Designing an antibody Fv against an HxlR family regulator

The target is a bacterial transcriptional regulator of the HxlR family. The site on it spans helices rich in basic residues, neighbouring strands and a proline-containing loop.

Target sequence: MAHDESPHDGWHCPAERTLEFLSGKWRPMVIYWLMDGPLRFNALQRRLGGVTHRTLSKTLKEMESDGLLSRRDYGEIPPRVDYSLTEKGRSLRPVLEAMAAWAEAGR

Starting Fv: VH: EVQLVQSGAEVKKPGASVKVSCKASGYTFTDDYIYWVRQAPGQGLEWIGEIDPLTGKTNFNEKFKSRATLTVDTSTSTAYLELSSLRSEDTAVYYCARGDFIDYWGQGTLVTVSS VL: DIQMTQSPSSLSASVGDRVTITCKASQNIYDDLAWFQQKPGKAPKGLIYSANKLLSGVPSRFSGSGSGTDFTLTISSLQPEDFATYYCQQSFSDHRTFGQGTKVEIK

This is the structural model for those sequences.
Amino acid sequence: MAHDESPHDGWHCPAERTLEFLSGKWRPMVIYWLMDGPLRFNALQRRLGGVTHRTLSKTLKEMESDGLLSRRDYGEIPPRVDYSLTEKGRSLRPVLEAMAAWAEAGR
Amino acid sequence: EVQLVQSGAEVKKPGASVKVSCKASGYTFTDDYIYWVRQAPGQGLEWIGEIDPLTGKTNFNEKFKSRATLTVDTSTSTAYLELSSLRSEDTAVYYCARGDFIDYWGQGTLVTVSS
Amino acid sequence: DIQMTQSPSSLSASVGDRVTITCKASQNIYDDLAWFQQKPGKAPKGLIYSANKLLSGVPSRFSGSGSGTDFTLTISSLQPEDFATYYCQQSFSDHRTFGQGTKVEIK
Repeated sequence: MAHDESPHDGWHCPAERTLEFLSGKWRPMVIYWLMDGPLRFNALQRRLGGVTHRTLSKTLKEMESDGLLSRRDYGEIPPRVDYSLTEKGRSLRPVLEAMAAWAEAGR
Repeated sequence: EVQLVQSGAEVKKPGASVKVSCKASGYTFTDDYIYWVRQAPGQGLEWIGEIDPLTGKTNFNEKFKSRATLTVDTSTSTAYLELSSLRSEDTAVYYCARGDFIDYWGQGTLVTVSS
Repeated sequence: DIQMTQSPSSLSASVGDRVTITCKASQNIYDDLAWFQQKPGKAPKGLIYSANKLLSGVPSRFSGSGSGTDFTLTISSLQPEDFATYYCQQSFSDHRTFGQGTKVEIK
């Protein structure tokens, strides 16, 4: 992978761009749980465990702004809004799998 | 069809406790949080708290935290609000509600606290 | 707790009028805002969720707008059945809060 030599243009290492999307405790876990399909806010909160409503709401809004997930409104009665990964968000699967494999090796 | 049916009106003396029930039907009870809201006569809506029927986790308005207890019985799909050490200002209609947006409400339970 | 302040607390209007009610949050709640209508002796009824999305069955004369801290409910042409009290409510934090209400009365 070729390195960008210009610090004034931003990133030297392409992995830094990936880390911007995975920053914080909760973003990788949100991606992990959404790999199996869309989830409502409360279902995602249950799976993450220990995350506050405020923190999860902020995290999901930021990830949506980054293009990693989208809200889908089904127009149901009662209304239901699910979060699902975009193609961009789903493309992070190999990165998360590599992180998990490293951790399982006793790191 | 979704229904939230609450217990009937109650009259209590100051210092007593009240337990209001909210029986849910028409959906999977553990899918949605149950929210409790009250409204004193001529006043606005006041959030009391909420409970996750799957885990039992609760969140409360700090005003009520020391006096309110939220529970569920998943075998009967029923949620309960218990409010202790009642005062005259606790006179209100108590509502249960459900859904991600608190969009479906029970019929309300009038609790009157008088000497 | 996030405080929600509505304006005005009451208003008088005629059938056919355009009615605007505002709601201000004490901090950023993104679009985690709902609007409710309540008629005397009845439970509240949902109108708007996620700041600007109509619940099913709500007439199109109702609309919501805003994000962040400033939100508006608009009734484009007031009808006789719209005389009621309106409440906003935030769902961003674990401690949901309502505005104090706006009573819309017939002039």

Structures and outcomes are computed rather than measured, with each change in binding reflecting a prediction of that variant's interface. Binder residues are marked heavy or light, and all others belong to the target. Numbering runs sequentially along each chain. Each variant is built on and compared with the working design, the best so far.

Light p.Phe92Asp is predicted to be strongly unfavorable for binding. This CDR-L3 phenylalanine lies against target Arg54, Ser57 and Lys58, while its backbone hydrogen-bonds to His53 and Arg54. The variant cannot be placed reliably, which suggests that a complementary charge is no substitute for the ring's broad surface.

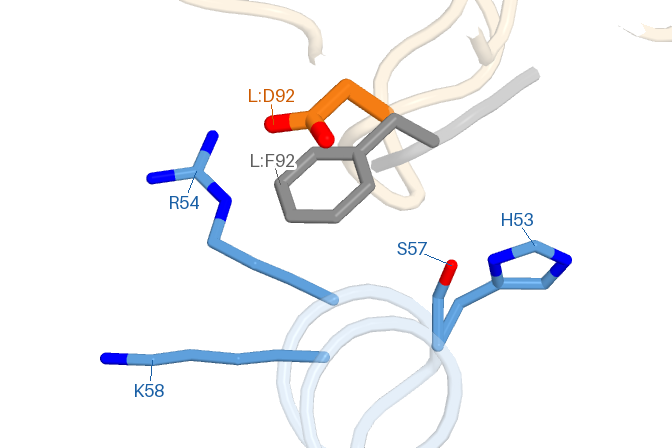
Light p.Phe92Asp is overlaid on the earlier pose beside target His53, Arg54, Ser57 and Lys58, with the old side chain gray, the new orange and target residues blue. Here and below, any dashes link polar atoms that lie close in one sampled model; only those that persist from model to model count as bonds in the text.

Heavy p.Asp100Glu with light p.Lys53Arg is computed to stabilize binding. The longer glutamate keeps the salt bridge to target Arg40, and now also rests against Arg40 and Asn42 and hydrogen-bonds to the Asn42 backbone. The arginine forms a salt bridge with target Asp73, which the lysine only grazed. Extra reach may help at either position, but their effects cannot be separated. Both are carried forward.

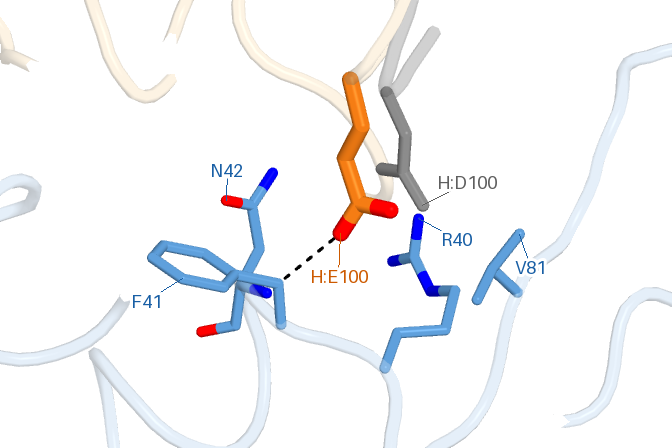
Heavy p.Asp100Glu is shown with target Arg40, Phe41, Asn42 and Val81.

Heavy p.Tyr33Lys, compared with the working design, is predicted to enhance affinity. Like the tyrosine, this CDR-H1 lysine lies against target Asn42, but its flexible chain also delivers a hydrogen bond to Gln45, a plausible source of the gain. Elsewhere, target Ser57 trades its hydrogen bond with light Asp32 for one with the light Phe92 backbone, and light Asp94 bonds to the Arg54 backbone. The lysine is kept.

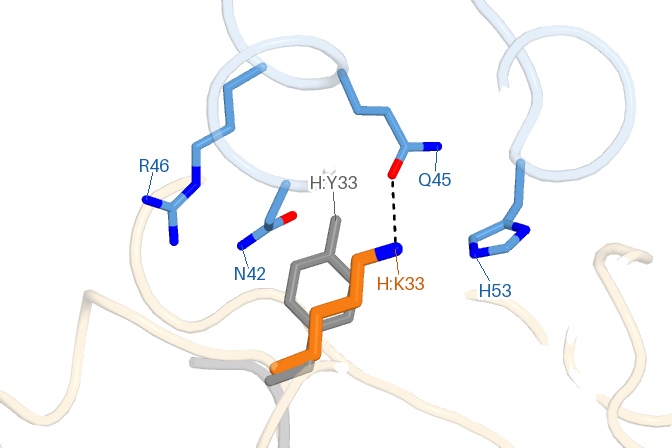
Heavy p.Tyr33Lys is shown with target Asn42, Gln45, Arg46 and His53.

The heavy p.Asp52Trp variant is modelled as a greatly impaired binder. In CDR-H2, tryptophan spreads across target Asn42, Gln45 and Arg46 but gives up the salt bridge to Arg46. Heavy Thr30 and heavy Leu54 also lose that arginine, so the bulky ring probably disrupts the arrangement around it.

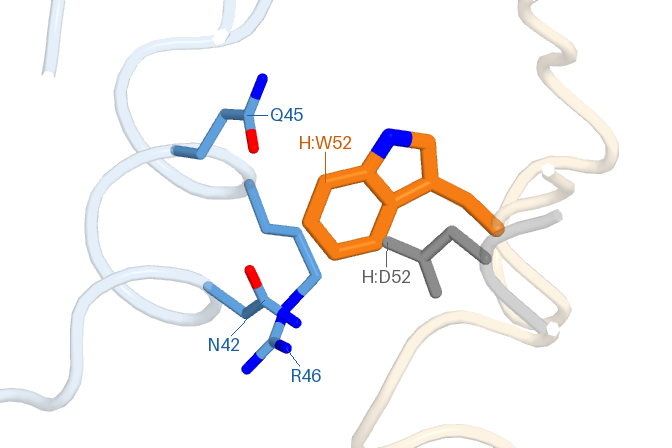
Heavy p.Asp52Trp is shown with target Asn42, Gln45 and Arg46.

Together, heavy p.Phe101Leu and light p.Tyr49Phe are highly unfavorable for predicted binding. The smaller leucine in CDR-H3 keeps target Pro79 but no longer reaches Val81. Light Phe49, a framework residue, touches Asp73 and Val81, but leaves Pro79 and lacks the hydroxyl that bonded to Asp73. Either mutation could be responsible.

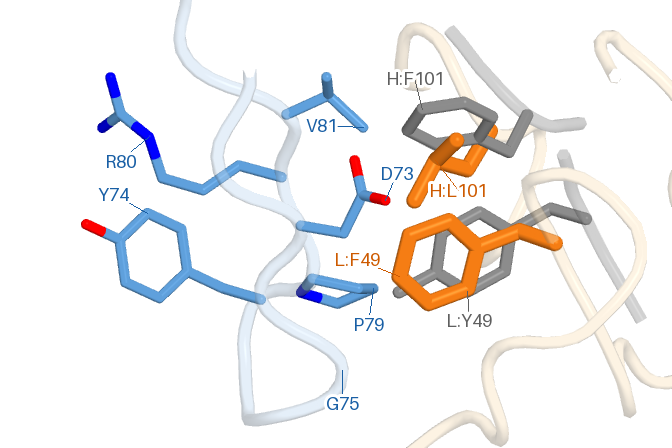
Light p.Tyr49Phe and heavy p.Phe101Leu are shown with target Asp73, Pro79, Val81 and their neighbours.

For heavy p.Asp103Leu with light p.Tyr49Thr, the prediction is a strongly destabilized complex. Leucine preserves the contact with target Pro79, whereas threonine makes no consistent contact where tyrosine met Asp73 and Pro79. The missing ring is a reasonable suspect, though this pair cannot establish that.

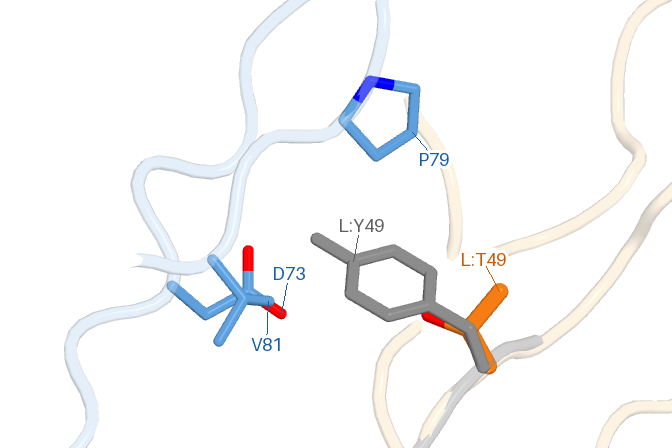
Light p.Tyr49Thr is shown with target Asp73, Pro79 and Val81.

Heavy p.Leu54Glu is expected to reduce affinity. Both side chains lie against target Arg46, but glutamate forms no salt bridge with it. Arginine has a hydrocarbon stem as well as a charged tip, and leucine may simply offer it a better packing surface.

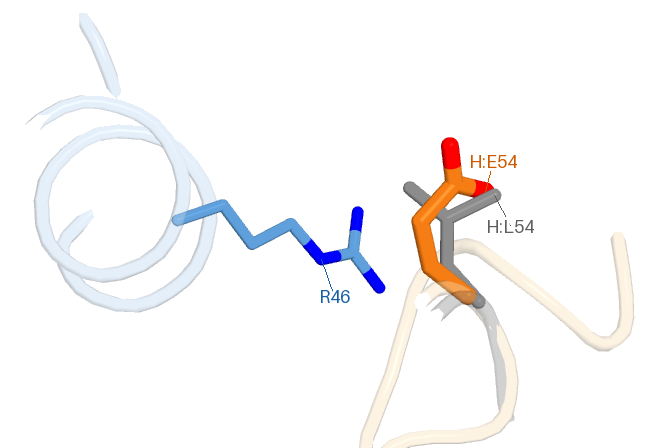
Heavy p.Leu54Glu is shown with target Arg46.

The variant carrying light p.Tyr49Lys and light p.Asp94Glu is predicted to be a much poorer binder. Beforehand, the tyrosine engages target Asp73 and Pro79, and the aspartate hydrogen-bonds to the backbone of His53 and Arg54. Lysine could in principle pair with Asp73, but no dependable bound arrangement emerges, leaving the cause unresolved.

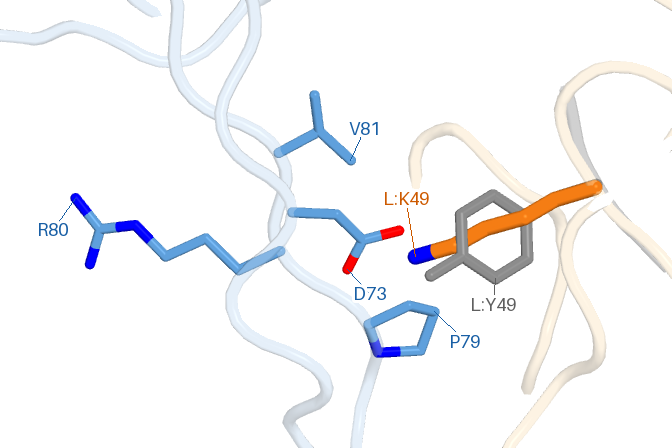
Light p.Tyr49Lys is overlaid on the earlier pose beside target Asp73, Pro79, Arg80 and Val81.

Light p.Asp32Leu is computed to be very unfavorable for binding. In CDR-L1, a salt bridge to target Lys61 becomes simple packing, and heavy Glu100 also loses its bridge to Arg40. Leucine cannot balance the lysine's charge, which probably accounts for part of the cost.

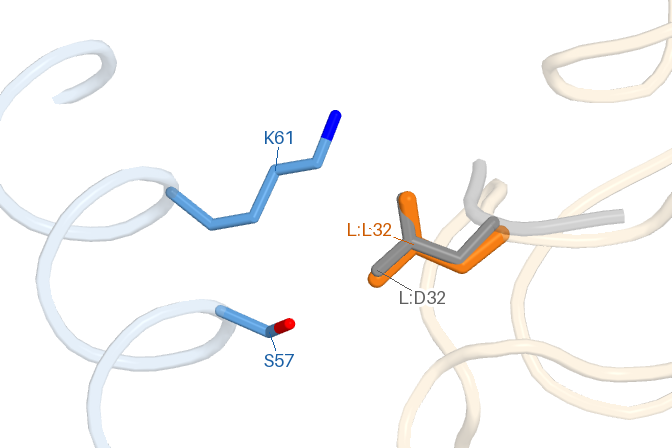
Light p.Asp32Leu is shown with target Ser57 and Lys61.

With heavy p.Lys33Thr, the modelled effect on binding is destabilizing. The lysine's contact with target Asn42 and hydrogen bond to Gln45 both disappear. Threonine can also donate a hydrogen bond, but it appears too short to cross this gap.

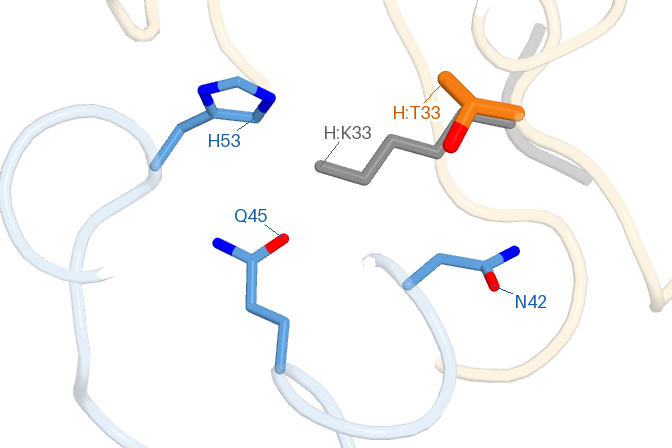
Heavy p.Lys33Thr is shown with target Asn42, Gln45 and His53.

Heavy p.Arg98Lys is predicted to lower affinity relative to the working design. Arginine rests against target Pro78, which lysine only brushes. Since the charge is unchanged, the difference probably lies in arginine's reach or its flat guanidinium group.

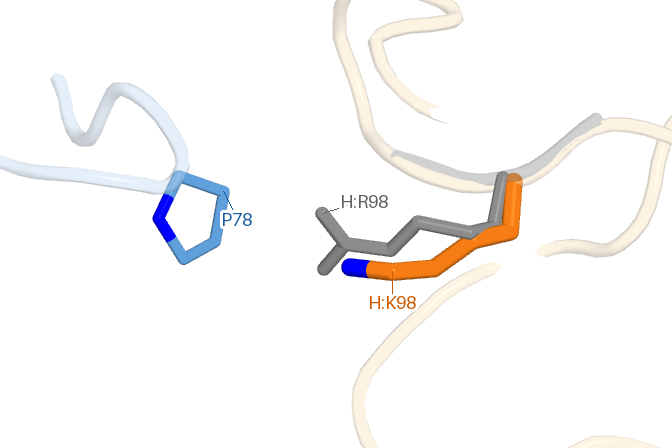
Heavy p.Arg98Lys is shown with target Pro78.

The heavy p.Arg98Leu variant is computed to be an impaired binder. Leucine retains contact with target Pro78, yet heavy Glu100 loses its hydrogen bonds to the backbone of Phe41 and Asn42. Touching the proline seems insufficient, and the arginine may also help to shape CDR-H3.

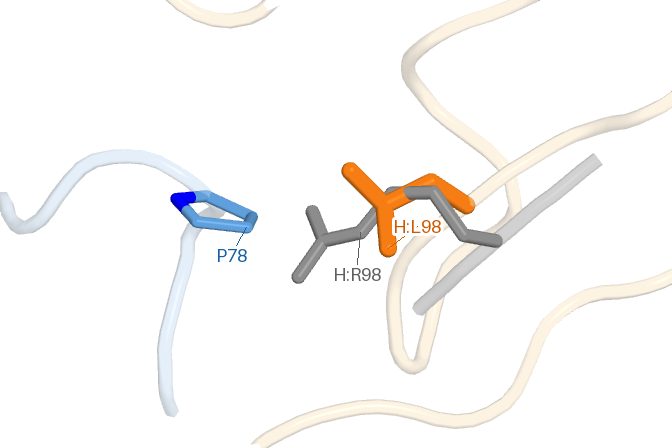
Heavy p.Arg98Leu is shown with target Pro78.

Heavy p.Asp52Ser is strongly unfavorable for predicted binding. It removes the charge that paired with target Arg46, and the binder's placement becomes uncertain. Small serine and large tryptophan both fare badly here, pointing to the carboxylate as the important feature.

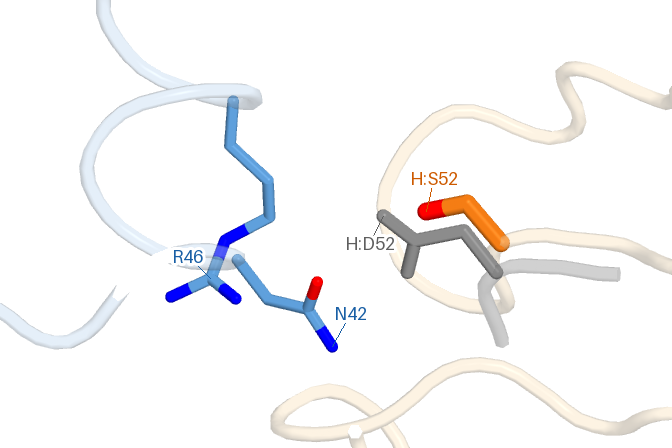
Heavy p.Asp52Ser is shown with target Asn42 and Arg46.

For light p.Asp32Phe, the prediction is destabilized binding. The ring lies against target Ser57 and Lys61, replacing the salt bridge to Lys61. The penalty is smaller than with leucine, perhaps because the ring covers more surface, but neither matches the acid.

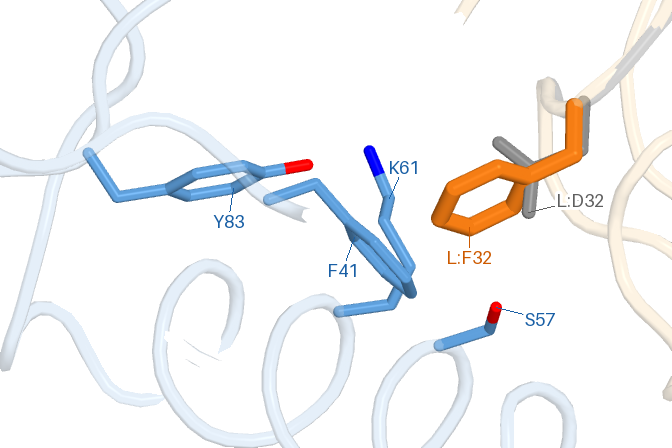
Light p.Asp32Phe is shown with target Phe41, Ser57, Lys61 and Tyr83.

Heavy p.Leu54Ile is expected to weaken affinity for the target. Both isomers sit against Arg46, so the contacts do not explain the difference.

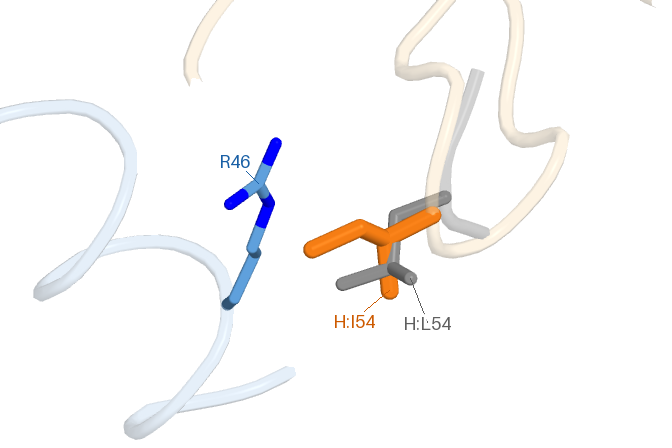
Heavy p.Leu54Ile is shown with target Arg46.

The variant combining heavy p.Lys33Asn and light p.Ser93Tyr is modelled as a poorer binder. Tyrosine settles against target Arg54, which serine hardly reached. Asparagine, however, loses Asn42 and Gln45, and heavy Glu100 loses its salt bridge to Arg40. The resemblance to threonine suggests that shortening heavy Lys33 is costly, although the tyrosine's own effect is unknown.

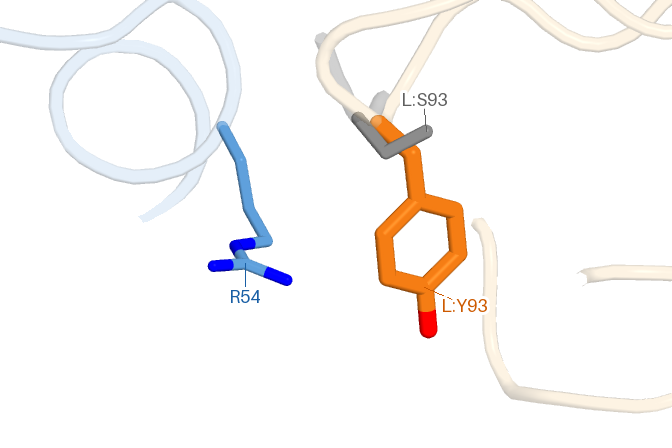
Light p.Ser93Tyr is shown with target Arg54.

Light p.Ser93Asp is predicted to be favorable for binding. Where serine only skimmed target His53 and Arg54, aspartate forms a salt bridge with Arg54. That pairing apparently outweighs a lost hydrogen bond between the light Phe92 backbone and His53. Unlike the aspartate tried next door, this one adds charge while leaving the ring in place, and it is kept.

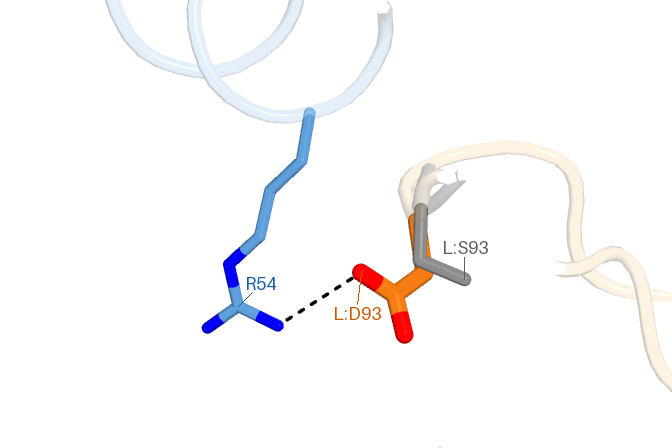
Light p.Ser93Asp is shown with target Arg54.

The best design overall carries heavy p.Tyr33Lys, heavy p.Asp100Glu, light p.Lys53Arg and light p.Ser93Asp. It is predicted to bind far better than the starting Fv, with moderate confidence in the modelled interface.

Final Fv: VH: EVQLVQSGAEVKKPGASVKVSCKASGYTFTDDKIYWVRQAPGQGLEWIGEIDPLTGKTNFNEKFKSRATLTVDTSTSTAYLELSSLRSEDTAVYYCARGEFIDYWGQGTLVTVSS VL: DIQMTQSPSSLSASVGDRVTITCKASQNIYDDLAWFQQKPGKAPKGLIYSANRLLSGVPSRFSGSGSGTDFTLTISSLQPEDFATYYCQQSFDDHRTFGQGTKVEIK

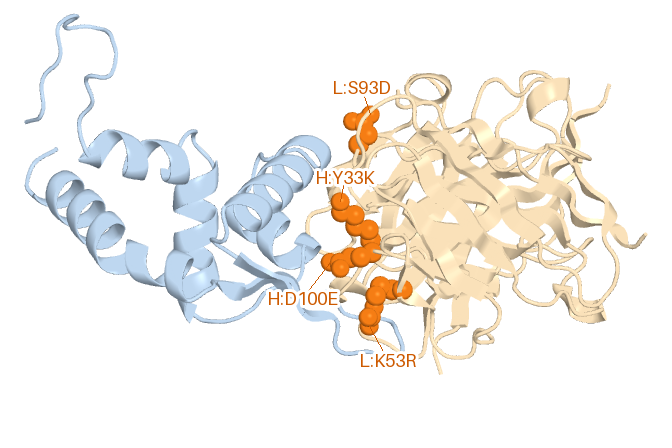
The final complex is shown with the target pale blue, the binder pale orange and the mutated side chains as orange spheres.

Against this target, the predictions favor acids placed to meet its basic residues: heavy Asp52 for Arg46, heavy Glu100 for Arg40, light Asp32 for Lys61 and light Asp93 for Arg54. They also favor long side chains, with heavy Lys33 reaching Gln45, heavy Arg98 reaching Pro78 and light Arg53 reaching Asp73, though light Arg53 and heavy Glu100 are only assessed together.

Between these polar contacts, the predictions favor keeping the aromatic light Phe92 against the helix around Ser57, and heavy Leu54 against Arg46. Light Tyr49 and heavy Phe101 also seem worth keeping near Pro79, on the weaker evidence of paired mutations. The changes to avoid are trading a salt bridge for hydrophobic bulk, shortening a side chain that spans a gap, and replacing a packing residue with an acid merely because a positive charge is nearby.